A phenylalanine on a helix, with a leucine and an alanine one turn away, marks the binding site on this target, a DUF2188 domain-containing protein from the Azotobacter group.

The target sequence, possibly one domain of the protein, is: MAKTEEYDMAIWSITFNKDGNTVKMVTESAAKPSVEEASRKVLELARREGFERRDNGGGNGAKEPALQLFERYGITLSGILKTG

The starting design, a 66-residue minibinder, is: NPPLTDREEAILFLLVLLYEERREQSSESEEEMLAYFARRIRELASDRSPERIEQLIRIFERRVSQ

Here is the predicted structure of the unmutated complex.
């Protein structure tokens, strides 16, 4: 029998540290988000919520989204886990 | 040895997450994986001395080993 190619959606928890606290956001995706995808979602959240920047606009110009989170907002990505 | 700076710790956290992601998606040997990520550390920490970079690589290797 032919294999079904339908993708099942899952709920993924993206965790990060901000100001010494562990914070969680959720996203829905069929596949586990990559570290780059997760980091871009947290960057979008940070801009949307108006998180205070810590780089004074003079950071090192990191290209990787996870390092941009740290340099701009003091955020460290800590995990991507399936929660449902 | 000097303690890790906040930036060095962030680099290592990022690279450990990427190592685990790539291990799930690839049949590369541990040796190939470590070589790739050592190169990434040299690139991301290129402002540090060669000795500090090698120290960061050893710390990375310890964190991803069993």
């Amino acid at each position: 029998m032919a294999k079904t190619e339908e993708y099942d959606m899952a709920i993924w928890s993206i965790t990060f540290n901000k100001d010494g606290n562990t914070v969680k956001m959720v996203t829905e995706s069929a596949a586990k988000p990559s570290v780059e995808e997760a980091s871009r979602k947290v960057l979008e959240l940070a801009r949307r919520e108006g998180f205070e920047r810590r780089d004074n606009g003079g950071g090192n110009g990191a290209k990787e989204p996870a390092l941009q989170l740290f340099e701009r907002y003091g955020i460290t990505l800590s995990g991507i886990l399936k929660t449902g | 040895n000097p303690p890790l700076t906040d930036r060095e710790e962030a680099i290592l956290f990022l690279l450990v997450l990427l190592y685990e992601e790539r291990r799930e998606q690839s049949s590369e040997s541990e040796e190939e994986m470590l070589a790739y990520f050592a190169r990434r550390i040299r690139e991301l920490a290129s402002d540090r001395s060669p000795e500090r970079i090698e120290q960061l690589i050893r710390i990375f290797e310890r964190r991803v080993s069993q």

All structures and outcomes here are computed predictions, judged at the interface, and none is measured.

The binder's first helix runs past that phenylalanine, F70, and also meets target A66, L67, T76 and V35. Its second helix reaches target E64 and L67. Each trial makes one substitution in the template, the best design so far.

## Position 13: isoleucine

Binder F13, in the first helix, rests on target T76. What does F13I do?

The variant is predicted to bind much more tightly and becomes the template. I13 still meets T76, while binder L17 gains contact with target S78 and binder E21 with target V35. The smaller side chain may let the helix settle closer.

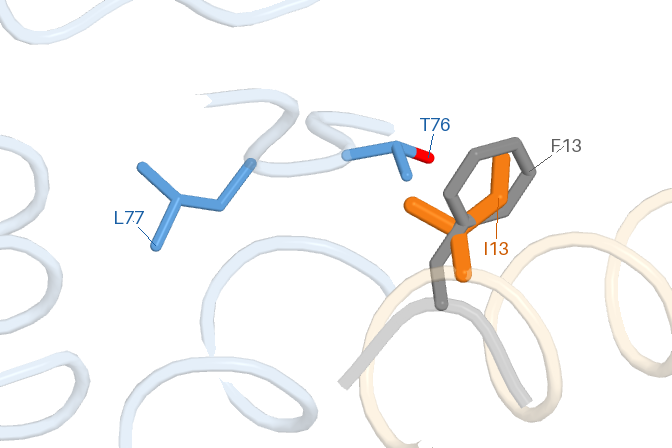
F13I is shown near target T76 and L77, with the old side chain gray, the new one orange and target residues blue. Only one of the repeated predictions is pictured each time, with dashes for its possible hydrogen bonds; a bond that most other predictions lack is treated as absent in the text.

## Position 7: lysine

Binder R7, early in the first helix, touches target F70 and forms a salt bridge with target E71. Does R7K matter?

Predicted binding is about the same, so the template stays. K7 keeps the F70 contact without the salt bridge, suggesting that the bridge contributes little.

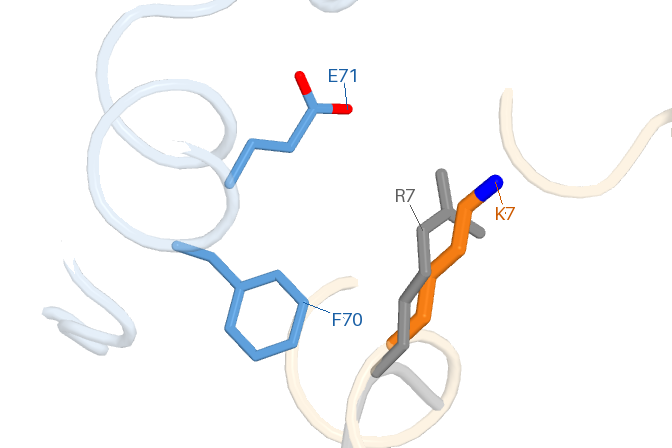
R7K is shown with target F70 and E71.

## Position 11: histidine

One turn along, binder I11 only grazes target L67. What follows from I11H?

This substitution is expected to hurt. H11 grazes L67 too, but binder L44 loses its contact there. A polar ring may disturb the hydrophobic packing around that target leucine.

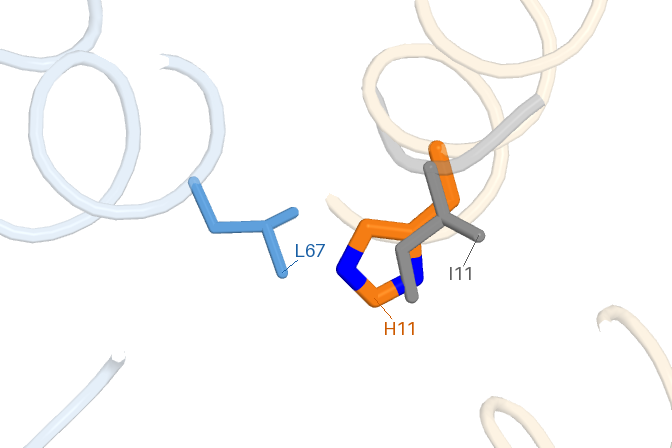
I11H is shown beside target L67.

## Position 13: tyrosine

Binder I13 lies against target T76. How does I13Y compare?

The modelled interface deteriorates sharply. Y13 touches T76 and adds a hydrogen bond to the backbone of target L77, but binder L17 loses target L77 and S78. The ring probably costs more in neighboring packing than the bond repays.

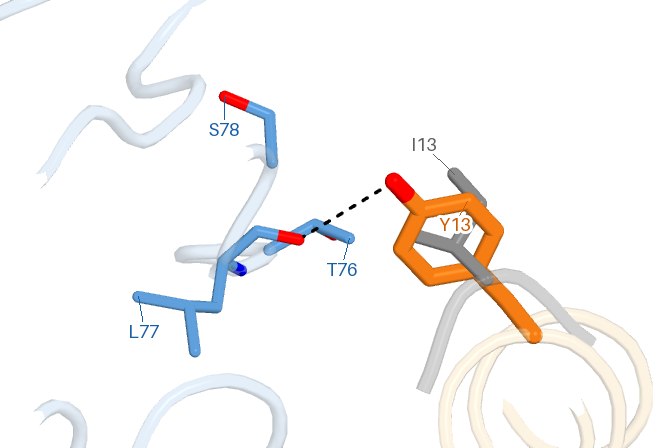
I13Y is shown with target T76, L77 and S78.

## Position 44: arginine

In the second helix, binder L44 leans on target L67. What happens when L44R brings a charge?

The prediction hardly moves, and the template keeps leucine. R44 holds the L67 contact and forms a salt bridge with target E64. Its long stem may stand in for leucine, with the charge pair adding little net benefit.

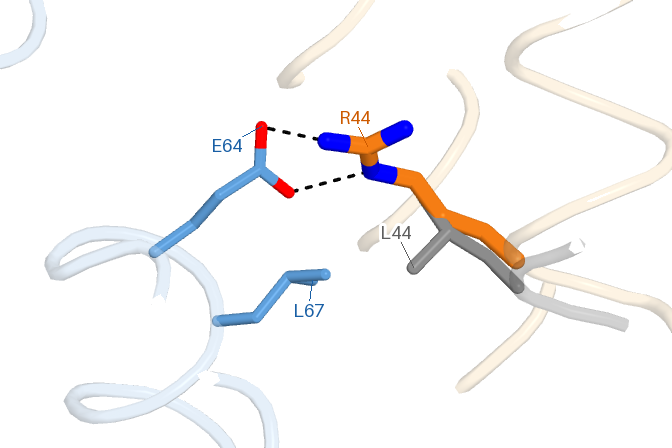
L44R is shown with target E64 and L67.

## Position 17: aspartate

Binder L17, in the first helix, covers target strand residues L77 and S78. How does L17D fare?

It underperforms badly in silico, and the binder can no longer be placed reliably. New contacts are therefore unknown, but burying a short, charged side chain in place of leucine is likely costly.

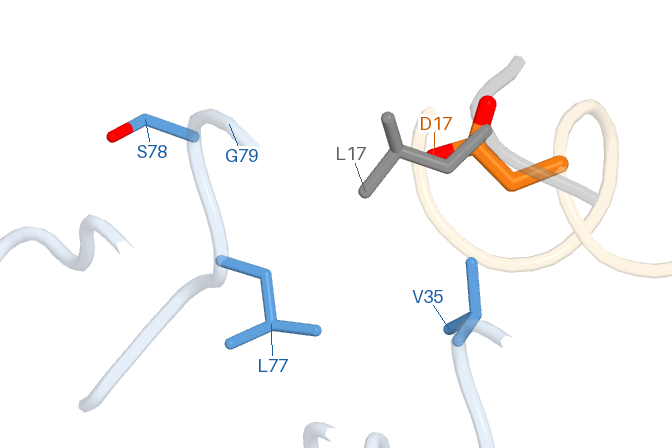
L17D is shown with target V35, L77, S78 and G79.

## Position 14: valine

Midway along the first helix, binder L14 sits against target A66 and L67. What does shortening it with L14V do?

The modelled interface improves, and V14 enters the template. Valine touches the same residues, so the contacts do not explain the gain.

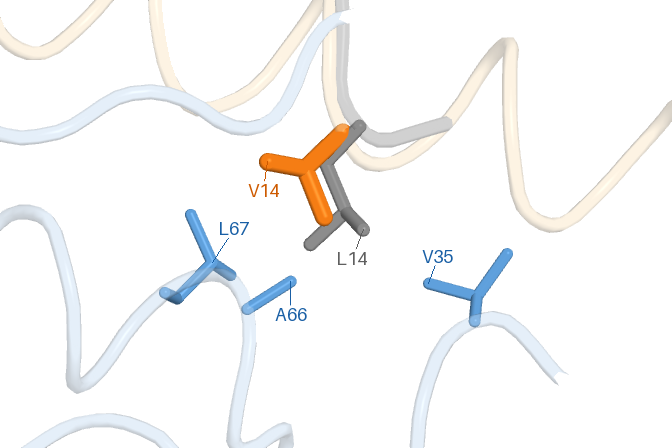
L14V is shown with target V35, A66 and L67.

## Position 10: lysine

Binder A10, in the first helix, lies against target F70. What comes of A10K?

The variant is predicted to bind far more weakly, with no dependable arrangement of the complex. Alanine probably permits a close approach to the ring that a long, charged lysine prevents.

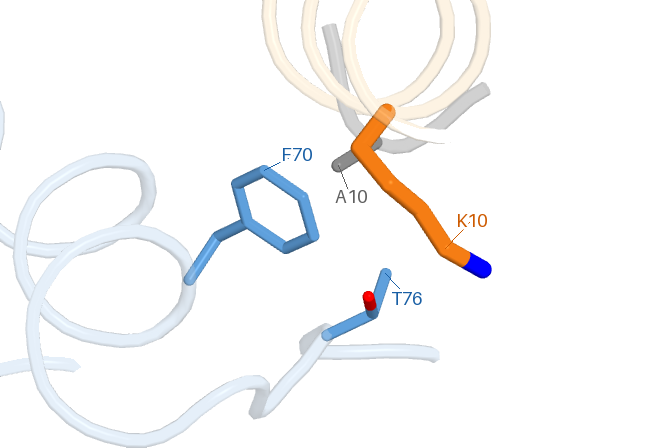
A10K is shown with target F70 and T76.

## Position 44: serine

In the current template, binder L44 contacts target A62 and L67. Does L44S make a difference?

It underperforms in silico. S44 makes no lasting contact with the target. Since arginine is tolerated here, the position seems to need enough length to reach L67.

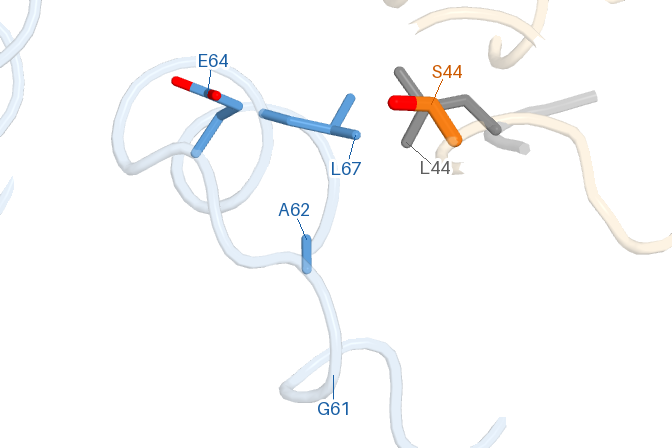
L44S is shown with target G61, A62, E64 and L67.

## Position 21: isoleucine

Late in the first helix, binder E21 touches target S34 and V35 and hydrogen-bonds to the V35 backbone. What is the effect of E21I?

It is expected to hurt greatly, and the binder's placement becomes uncertain. An isoleucine side chain cannot accept a hydrogen bond, so the substitution may remove a polar anchor.

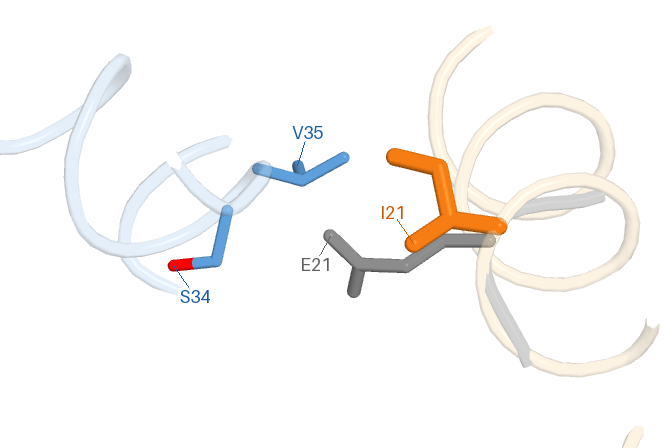
E21I is shown near target S34 and V35, with the variant laid onto the template's pose.

## Position 18: phenylalanine

Binder L18, also in the first helix, presses on target V35. How does the larger ring of L18F do?

Predicted binding is much weaker. F18 still meets V35, and binder R7 gains a salt bridge with target E71. The contacts leave the loss unexplained, though a rigid ring may fit this spot poorly.

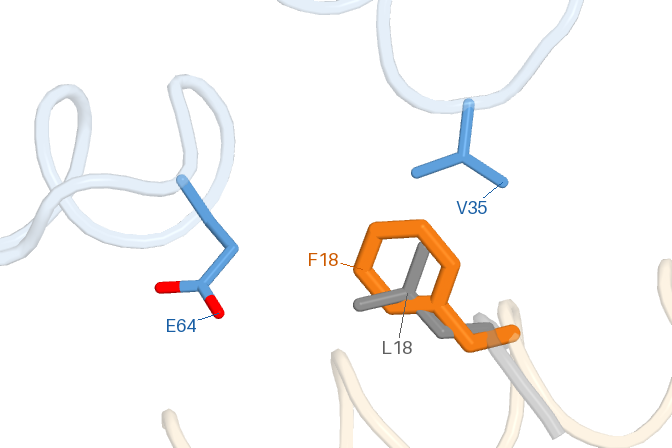
L18F is shown with target V35 and E64.

## Position 17: histidine

Binder L17 still lies across target L77 and S78. What about L17H?

The modelled interface deteriorates severely. H17 only brushes target V35, L77 and S78. Elsewhere, binder R7 pairs with target E71, and binder R40 comes near the like charge of target K63. Together with the aspartate result, this suggests that position 17 needs nonpolar packing.

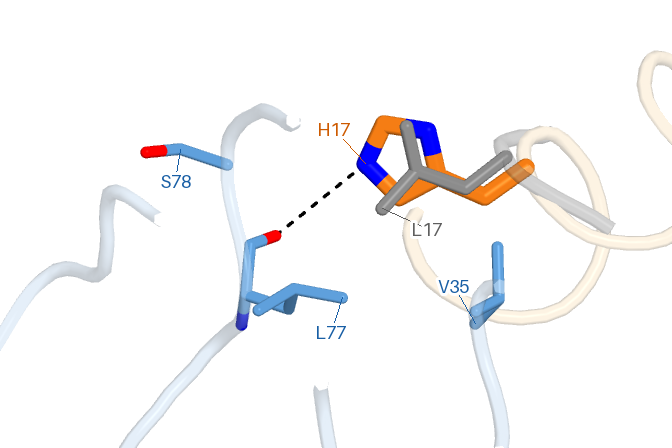
L17H is shown with target V35, L77 and S78.

## Position 14: tyrosine

Binder V14 touches target A66 and L67. Where does the much bulkier V14Y lead?

It outperforms valine in silico and is carried forward in the template. Y14 keeps those contacts and extends to target V35 and E64. That reach probably supplies the gain, although size alone cannot be the rule, since valine outperforms leucine.

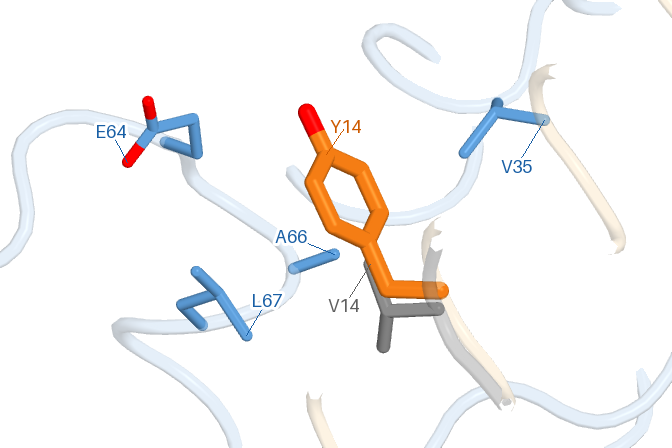
V14Y is shown with target V35, E64, A66 and L67.

## Position 31: alanine

Binder E31, in the second helix, has no persistent contact with the target. Does E31A change anything?

Predicted binding is essentially unchanged, and the template keeps glutamate. A31 does not engage the target either, which likely explains the indifference.

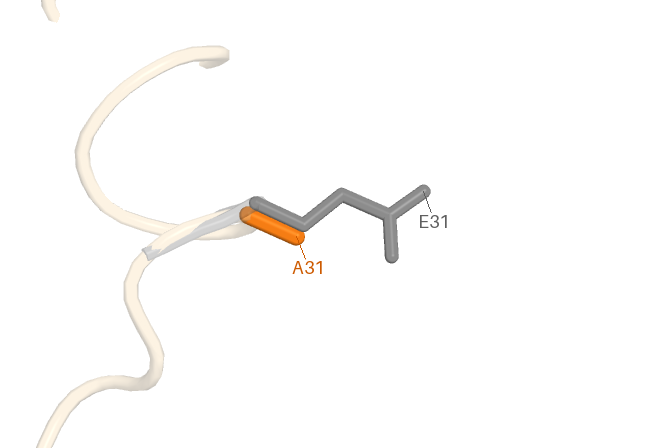
E31A is shown with no target residue close enough to draw.

## Position 14: histidine

Binder Y14 spans target V35, E64, A66 and L67. How does a different ring, Y14H, compare?

The variant is predicted to bind more weakly. H14 retains A66 and L67 and hydrogen-bonds to E64, but no longer reaches V35. The new bond apparently cannot replace tyrosine's broader packing.

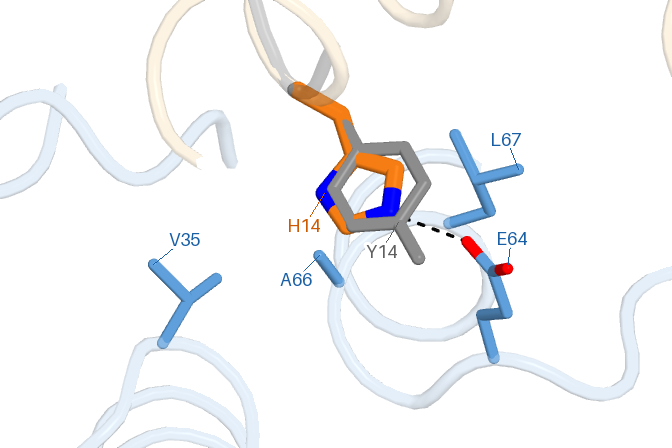
Y14H is shown with target V35, E64, A66 and L67.

## Position 13: phenylalanine

Binder I13 now only skims target T76 and L77. What does I13F, restoring the starting residue, do in this setting?

The reversal is expected to hurt, so isoleucine stays. F13 rests more fully on T76, yet that contact appears less valuable than keeping this side chain compact, in line with the tyrosine result at this position.

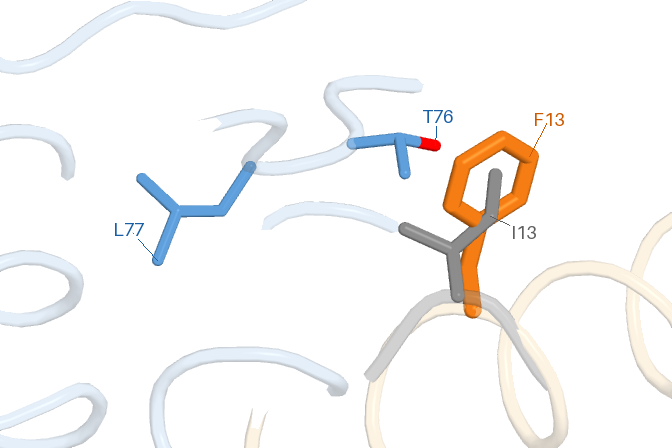
I13F is shown with target T76 and L77.

## What the target wants

The best design carries F13I and L14Y, the latter reached through valine, and is predicted to bind much more tightly than the start, with a confidently modelled interface.

Its sequence is: NPPLTDREEAILIYLVLLYEERREQSSESEEEMLAYFARRIRELASDRSPERIEQLIRIFERRVSQ

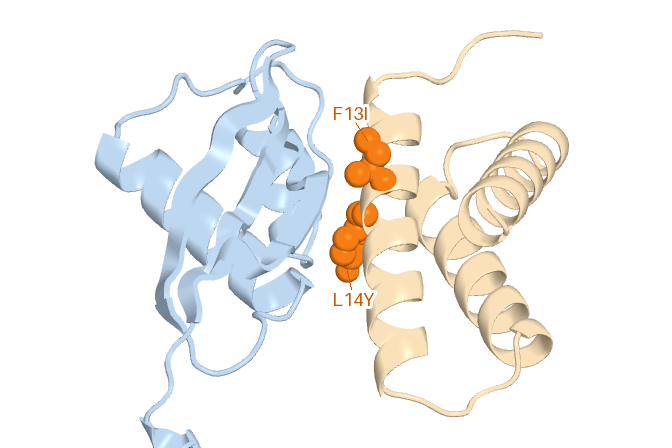
The whole final complex is shown with the target pale blue, the binder pale orange and side chains that differ from the start as orange spheres.

The predictions favor an interface carried by the binder's first helix. They prefer a small A10 against target F70, a compact I13 near target T76, and a Y14 that stretches from target A66 and L67 to V35 and E64. Further along, they favor leucine at 17 on target L77 and S78, leucine at 18 on target V35, and glutamate at 21 to bond with the V35 backbone. In the second helix, position 44 does best with a side chain that reaches target L67, either leucine or arginine.

The predictions disfavor lysine at binder position 10, histidine at 11 or in place of Y14, aromatic rings at 13, phenylalanine at 18, polar or charged residues at 17, isoleucine at 21 and serine at 44. They tolerate lysine at 7 and alanine at 31. Overall, they favor well-fitted packing and the existing E21 hydrogen bond over added salt bridges or hydrogen bonds.